Biochemist: The target is an AraC effector-binding domain-containing protein from the Terrabacteria group, possibly just one domain of it. The site spans helices, strands and loops, mixing aromatic and charged side chains. Our minibinder has 91 residues.

Target sequence: MQKPEILLLDDIQLVGREYRTTLDNDQYFQDIPRFYNDFGANEHYLHIPNRAKPDLAYGVACHFADDESFSFLIGEEVSSVDPEPVEGLVPFVVPGGKYAMFKVGPLDEAQDVRRYIYGTWLPHSHYERREGPDFEVTDVCHNYFSSGVHVIIYIPLQ

Starting binder: MTLNELYKTSAKRILKIFENSDDPGRVGRKKVRQKAKEILKEIRKEVKDPKILRKIKKNLFRLIVSLFSSAGSSDNSDYFRAFLNRKGKKQ

Modelled complex:
């Protein structure tokens, strides 16, 4: 497995569509790919105002509840949040701080990267996970990341 | 024990399921959820602060989602590839 890069990030202001799902009966496993398809097929990204990096799509699991439900937000970074809301879109701030960055090759390998992160790398590192969301970033136009990298996974660190 | 220590220990125990498997790609999501429930029962016996209990529960749910979900799941890659193709062409 590739060694992570350790980065200090500023807050990332997102605007995106918040989808609701659940761990119950593993529903989220079927739902999340369908949320991505909905976001693309219905072109929800076109309604995002002030798009800072339109080639990058963010995915963030958030708003976990005691009943095993949670949100998956799909969106983009914005340079500012408009005072007028757009129907179906919500702002979300990825907190700044220290992150470990893990590059994922073809999408078929992301599950192995996630298992490596939490099962091997983190437990044997001198780092501890910081409370807050991890997130993934997809380079949908292949303009930002190095060749062969489509997704980067970011894990918050203390 | 701190929240971070509880999480780190719990995550290691959950992912041990993959290390003991001859074919880690065949490890079922049900087994992982069942293990998480066992761990939460143990933690509930020793940790009485309800804020810590809620946080560890939500963090373990986040871990499960992180292991099996999103852009990187090979089982669901056809839907995600449709997203990539559509958004990339319509930028």
């Amino acid at each position: 497995m590739q060694k992570p890069e350790i980065l200090l990030l500023d807050d990332i202001q997102l605007v995106g569509r918040e989808y609701r799902t659940t761990l119950d009966n593993d529903q989220y496993f079927q739902d999340i790919p369908r949320f991505y398809n909905d976001f693309g097929a219905n072109e929800h990204y076109l309604h995002i105002p002030n798009r800072a990096k339109p080639d990058l799509a963010y995915g963030v699991a958030c708003h976990f509840a005691d009943d095993e439900s949670f949100s998956f937000l799909i969106g983009e970074e914005v340079s500012s949040v408009d005072p007028e809301p757009v129907e179906g879109l919500v702002p979300f701030v990825v907190p700044g701080g220290k992150y470990a960055m893990f590059k994922v090759g073809p999408l078929d390998e992301a599950q192995d990267v996630r298992r490596y992160i939490y099962g091997t790398w983190l437990p044997h590192s001198h780092y501890e996970r910081r409370e807050g969301p991890d997130f993934e970033v997809t380079d949908v136009c292949h303009n930002y990341f190095s060749s062969g990298v489509h997704v980067i996974i970011y894990i918050p660190l203390q | 024990m701190t929240l971070n220590e509880l999480y780190k220990t719990s995550a290691k125990r959950i992912l041990k399921i993959f290390e003991n498997s001859d074919d880690p790609g065949r490890v079922g999501r049900k087994k992982v959820r069942q293990k998480a429930k066992e761990i939460l029962k143990e933690i509930r016996k020793e940790v009485k602060d309800p804020k810590i209990l809620r946080k560890i529960k939500k963090n373990l749910f986040r871990l499960i989602v992180s292991l099996f979900s999103s852009a990187g799941s090979s089982d669901n890659s056809d839907y995600f590839r449709a997203f990539l193709n559509r958004k990339g062409k319509k930028q």

Structural biologist: Every structure and binding outcome we discuss is a computed prediction, not a measurement.

Biochemist: Round one makes the binder swaps p.Leu15Trp, p.Lys37His, p.Phe61Tyr and p.Val65Thr. What happens?

Structural biologist: Predicted affinity is about unchanged, so we keep the starting design. Trp15 and Tyr61 retain their predecessors' partners. The pose shifts, His37 hydrogen-bonds to target Glu68, and the more polar Thr65 loses target Leu23 and Tyr28. Gains and losses may cancel.

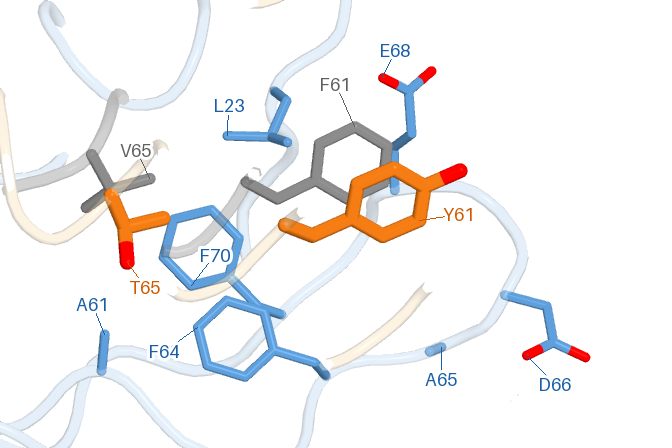
Binder swaps p.Phe61Tyr and p.Val65Thr near target Leu23, Phe64 and Phe70, with old side chains gray, new ones orange and target residues blue. Each close-up shows one of several predicted models, with close polar atoms joined by dashes; the description keeps to bonds found in a majority of the models.

Biochemist: What about p.Asn59Leu, p.Phe68Tyr, p.Phe80Met and p.Gly88Arg?

Structural biologist: Predicted affinity increases, making this the best design so far. In a shifted pose, Leu59 finds target Glu131, and Tyr68 extends its predecessor's contact with target Tyr28 to Phe29. Met80 loses target Tyr36, and Arg88 has no steady partner. Broader aromatic packing may help, but no swap is isolated.

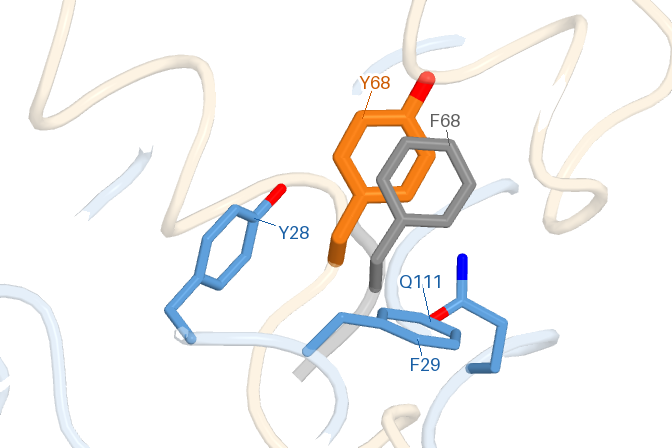
Binder swap p.Phe68Tyr beside target Tyr28, Phe29 and Gln111.

Biochemist: On that new background, p.Ser69Met and p.Arg86Glu?

Structural biologist: The pair is expected to hurt and is dropped. Met69 keeps serine's backbone hydrogen bond to target Arg114 and adds packing against target Ala61, Phe72 and Asp134. Glu86 loses only glancing contacts. Elsewhere, binder Arg33 loses its salt bridge to target Asp24, so the added bulk may disturb the wider fit.

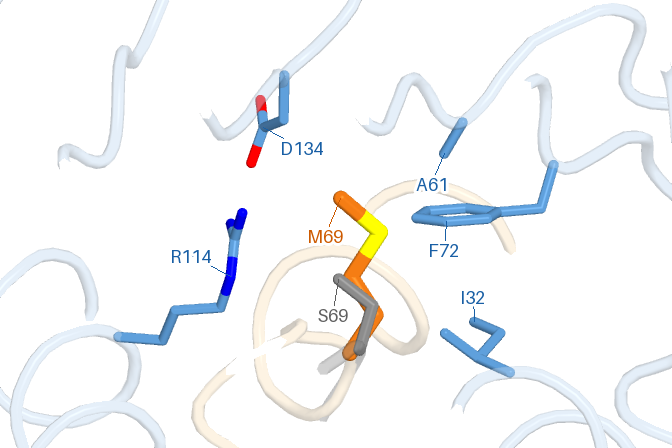
Binder swap p.Ser69Met among target Ala61, Phe72, Arg114 and Asp134.

Biochemist: How do p.Lys37Tyr and p.Ala71Phe fare?

Structural biologist: They are predicted to be harmless, without improving on the best design so far, and are not kept. Tyr37 hydrogen-bonds to target Glu68. Phe71 trades alanine's contact with target Gln111 for a patch including Ile32, Tyr36 and Phe72. Binder Arg33 again loses its bridge to target Asp24, perhaps offsetting this.

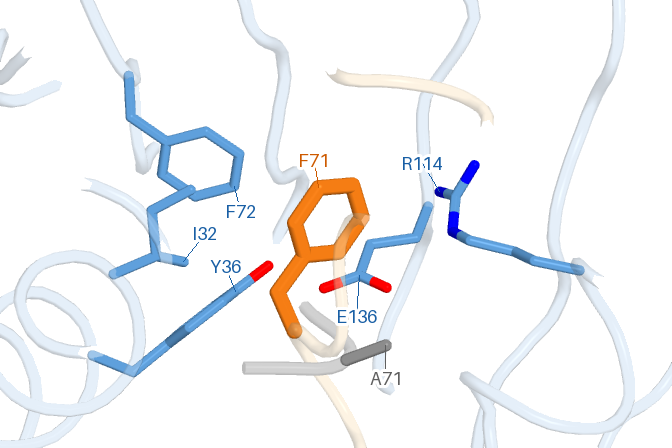
Binder swap p.Ala71Phe near target Ile32, Tyr36 and Phe72, with the old binder laid onto the new pose.

Biochemist: And p.Arg29Gln, p.Leu67Phe, p.Gly72Thr and p.Phe83Leu?

Structural biologist: By the model, this variant is far less likely to bind, and we discard it. No reliable placement emerges, so its contacts cannot be read. Previously, binder Arg29 paired with target Asp26, Leu67 met target Tyr118, and Phe83 met target Val140. Neutral glutamine cannot form that salt bridge, one possible cause.

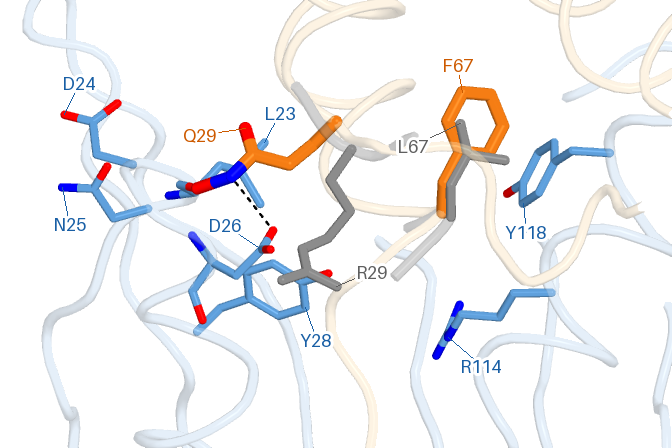
Binder swaps p.Arg29Gln and p.Leu67Phe with target Asp26, Tyr28, Arg114 and Tyr118.

Biochemist: Round six combines p.Leu15Ala, p.Arg29Ile, p.Arg62Met and p.Leu67Phe.

Structural biologist: Predicted affinity decreases, so none is retained. Ile29 gives up the bridge to target Asp26, and Met62 loses arginine's hydrogen bond to the target Ala61 backbone. The pose moves, with Ala15 leaving target Tyr118 while Phe67 spreads onto target Arg115 and Gly119. That packing apparently cannot replace the polar links.

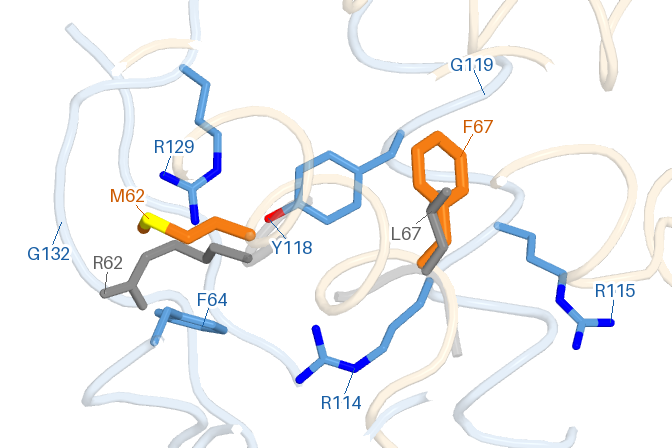
Binder swaps p.Arg62Met and p.Leu67Phe near target Phe64, Arg115, Tyr118 and Gly119.

Biochemist: What follows from p.Arg26Ile, p.Lys58Ile, p.Ile64Trp and p.Tyr68Phe?

Structural biologist: They are predicted to destabilize the complex greatly and are set aside. Ile26 forfeits a salt bridge to target Asp26. Ile58 only grazes target Phe64, where lysine's long chain rested, and Phe68 loosens from target Tyr28 and Phe29. Trp64 gains a hydrogen bond to target Tyr28, seemingly too little compensation.

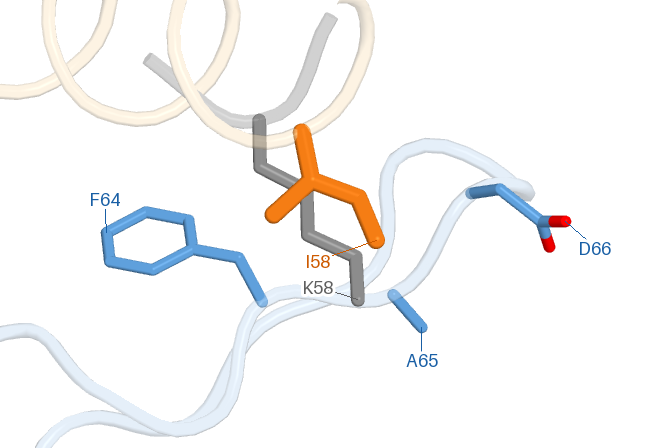
Binder swap p.Lys58Ile beside target Phe64, Ala65 and Asp66.

Biochemist: How about p.Glu19Leu, p.Val65Leu, p.Asn76Ala and p.Phe83Ile?

Structural biologist: Predicted affinity falls sharply, and we leave these behind. Leu19 keeps target Gly119, and Ala76 only brushes target Thr138. Leu65 adds target Tyr28 to valine's partners, while neighboring binder Ile64 loses target Leu23. Ile83 exchanges target Val140 for Tyr45. Crowding at 65 or losing the ring at 83 could matter, but the contacts hardly explain so large a drop.

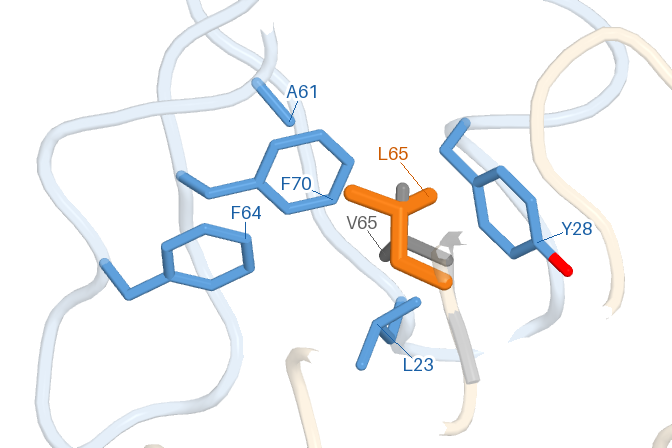
Binder swap p.Val65Leu among target Leu23, Tyr28, Phe64 and Phe70.

Biochemist: Round nine has p.Lys8Glu, p.Tyr68Phe, p.Ser69Asp and p.Asn76Ser.

Structural biologist: This set is predicted to be very harmful and is rejected. Glu8 turns a salt bridge with target Glu128 into likely repulsion. Asp69 pairs with target Arg114 but sits near the target's equally negative Glu136. Phe68 exchanges target Phe29 for Arg115, and position 76 remains unengaged. Mismatched charges are a plausible cause.

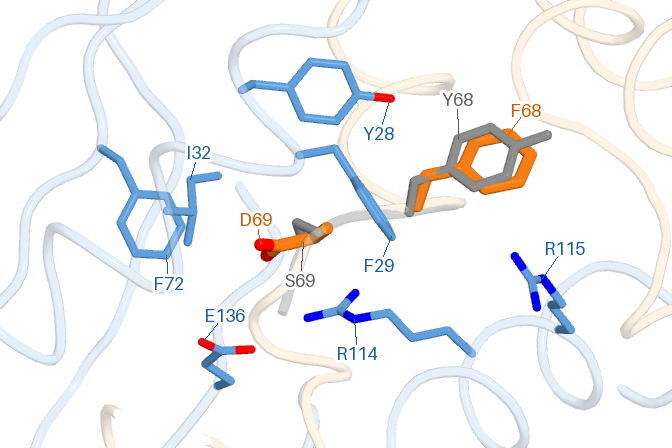
Binder swaps p.Ser69Asp and p.Tyr68Phe near target Tyr28, Phe29, Arg114 and Glu136.

Biochemist: What do p.Leu15Val and p.Leu84Phe do?

Structural biologist: They are predicted to stabilize the complex, and both enter the best design so far. Val15 meets target Arg115 and Gly119 as well as Tyr118. Phe84 lies against target Val140 and His142, where leucine only skimmed Val140. Binder Lys8 trades its salt bridge for a hydrogen bond to the target Leu122 backbone. Helix 1 may seat better, though either swap could be responsible.

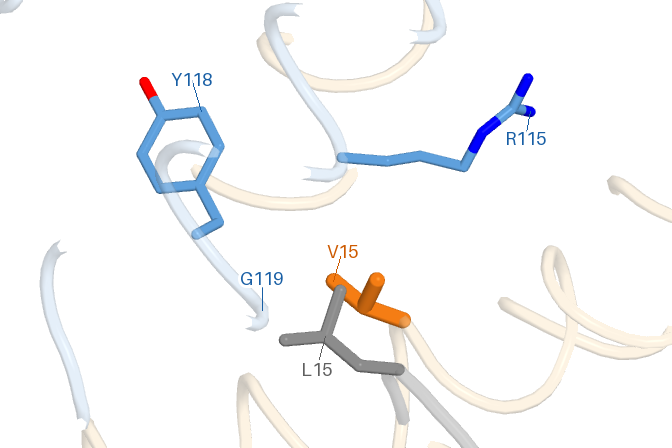
Binder swap p.Leu15Val beside target Arg115, Tyr118 and Gly119, with the old binder laid onto the new pose.

Biochemist: From there, p.Leu63Arg and p.Met80Leu?

Structural biologist: Predicted affinity drops steeply, so neither stays. Arg63 still touches target Tyr118, but brings charge to a previously hydrophobic contact, which may be costly. Leu80 moves from target Thr138 to Val140, and binder Lys8 loses its hydrogen bond to target Leu122.

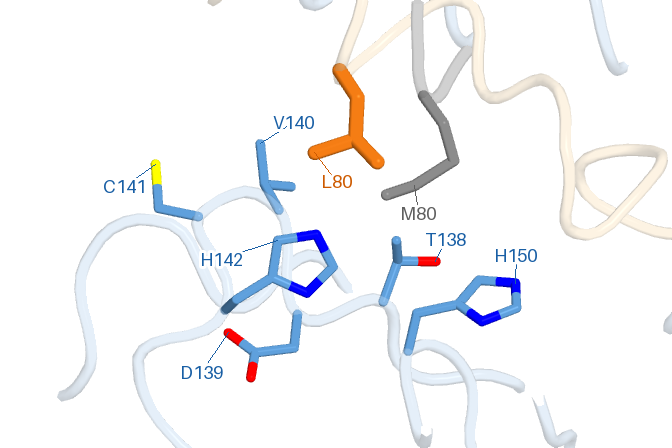
Binder swap p.Met80Leu near target Thr138, Val140 and His142.

Biochemist: And p.Arg29Met, p.Val65Phe, p.Ser66Thr and p.Ser74Asp?

Structural biologist: The model makes binding much less likely, and these are dropped. Met29 cannot form the salt bridge to target Asp26. Thr66 keeps the hydrogen bond to target Asp134 but loses the backbone one to target Arg114. Asp74, like serine, has no steady partner. Phe65 reaches beyond target Phe64 and Phe70 toward Ile32 and Phe72, perhaps overfilling a space that suits valine and tolerates threonine.

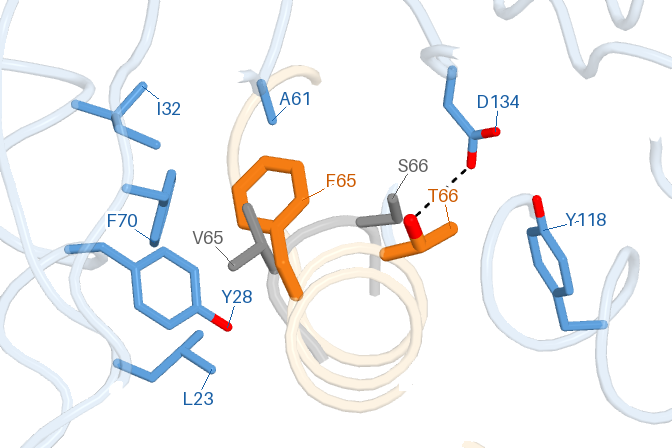
Binder swaps p.Val65Phe and p.Ser66Thr near target Ile32, Phe70, Tyr118 and Asp134.

Biochemist: Round thirteen brings p.Tyr7Trp, p.Lys58Ala, p.Ser69Lys and p.Phe84Leu.

Structural biologist: These are expected to hurt considerably and are not adopted. The pose shifts, Trp7 loses target Leu122, Ala58 scarcely reaches target Phe64, and Leu84 loses target Val140 and His142. Lys69 pairs with target Asp134 but approaches the target's positive Arg114. With opposite charges flanking position 69, small, neutral serine may be the easier fit.

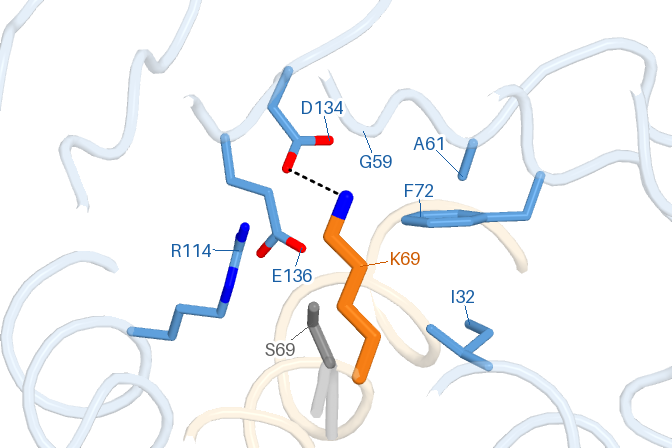
Binder swap p.Ser69Lys among target Phe72, Arg114, Asp134 and Glu136.

Biochemist: What about p.Ala11Trp, p.Phe61Tyr, p.Asp78Asn and p.Arg86Lys?

Structural biologist: Predicted affinity holds roughly level, leaving the best design so far unchanged. Trp11 hydrogen-bonds to the backbone of target Tyr118, which alanine hardly reached. Tyr61 trades target Phe70 for Asp66, Asn78 brushes target Asn37, and Lys86 meets target Glu43. Binder Asn4, Tyr7 and Lys8 lose contacts, possibly canceling the gains.

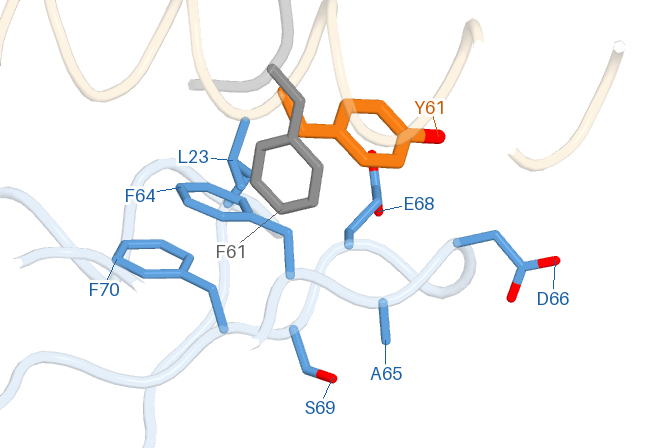
Binder swap p.Phe61Tyr near target Leu23, Phe64, Asp66 and Phe70.

Biochemist: And p.Arg33Gly, p.Leu67Ala, p.Tyr79Asn and p.Arg86Ile?

Structural biologist: They are predicted to be severely harmful and are discarded. The binder gets no trustworthy pose, so blame is uncertain. Glycine removes Arg33's salt bridges to target Asp24 and Glu68 and may weaken helix 2. The smaller Ala67 and Asn79 probably sacrifice packing against target Arg114, Arg115 and Tyr36. Binder Arg86 was only marginally involved.

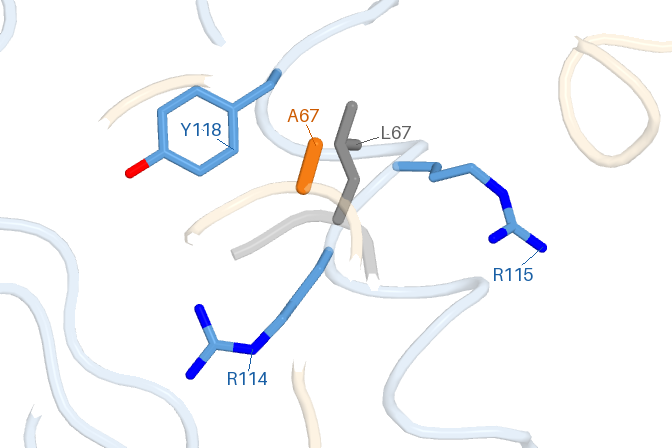
Binder swap p.Leu67Ala beside target Arg114, Arg115 and Tyr118.

Biochemist: Which design is best overall?

Structural biologist: The one from round ten, carrying p.Leu15Val, p.Asn59Leu, p.Phe68Tyr, p.Phe80Met, p.Leu84Phe and p.Gly88Arg. Its predicted affinity is far above the start's, with a confidently modelled interface.

Final binder: MTLNELYKTSAKRIVKIFENSDDPGRVGRKKVRQKAKEILKEIRKEVKDPKILRKIKKLLFRLIVSLYSSAGSSDNSDYMRAFFNRKRKKQ

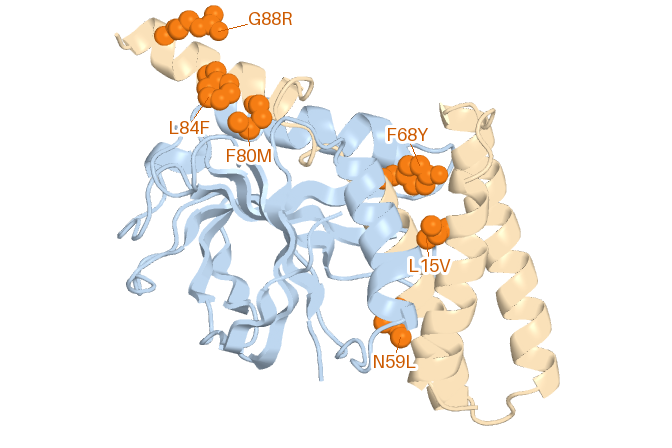
The whole final complex, with the target pale blue, the binder pale orange and side chains differing from the start as orange spheres.

Biochemist: What does this target want from a binder?

Structural biologist: The swaps came in groups, so individual preferences are inferences. In helix 3, the predictions favor an aromatic ring at 61 and compact Val65 against target Phe64, Leu63 against target Tyr118, Leu67 against target Arg114 and Arg115, and Tyr68 against target Tyr28 and Phe29. Binder Arg62 and Ser66 supply hydrogen bonds.

In helix 1, they favor Val15 near target Tyr118 and Lys8 near the target Leu122 backbone. Helix 2 offers arginines at 26, 29 and 33 to target Asp24, Asp26 and Glu68. In helix 4, Tyr79 meets target Tyr36, Met80 meets target Thr138, and phenylalanines at 83 and 84 cover target Val140.

The predictions argue against removing those arginines or rings, shortening binder Lys58, enlarging Val65, putting acid at 8 or charge at 63, and adding bulk or charge at 69. Extra contacts alone often bring no predicted gain.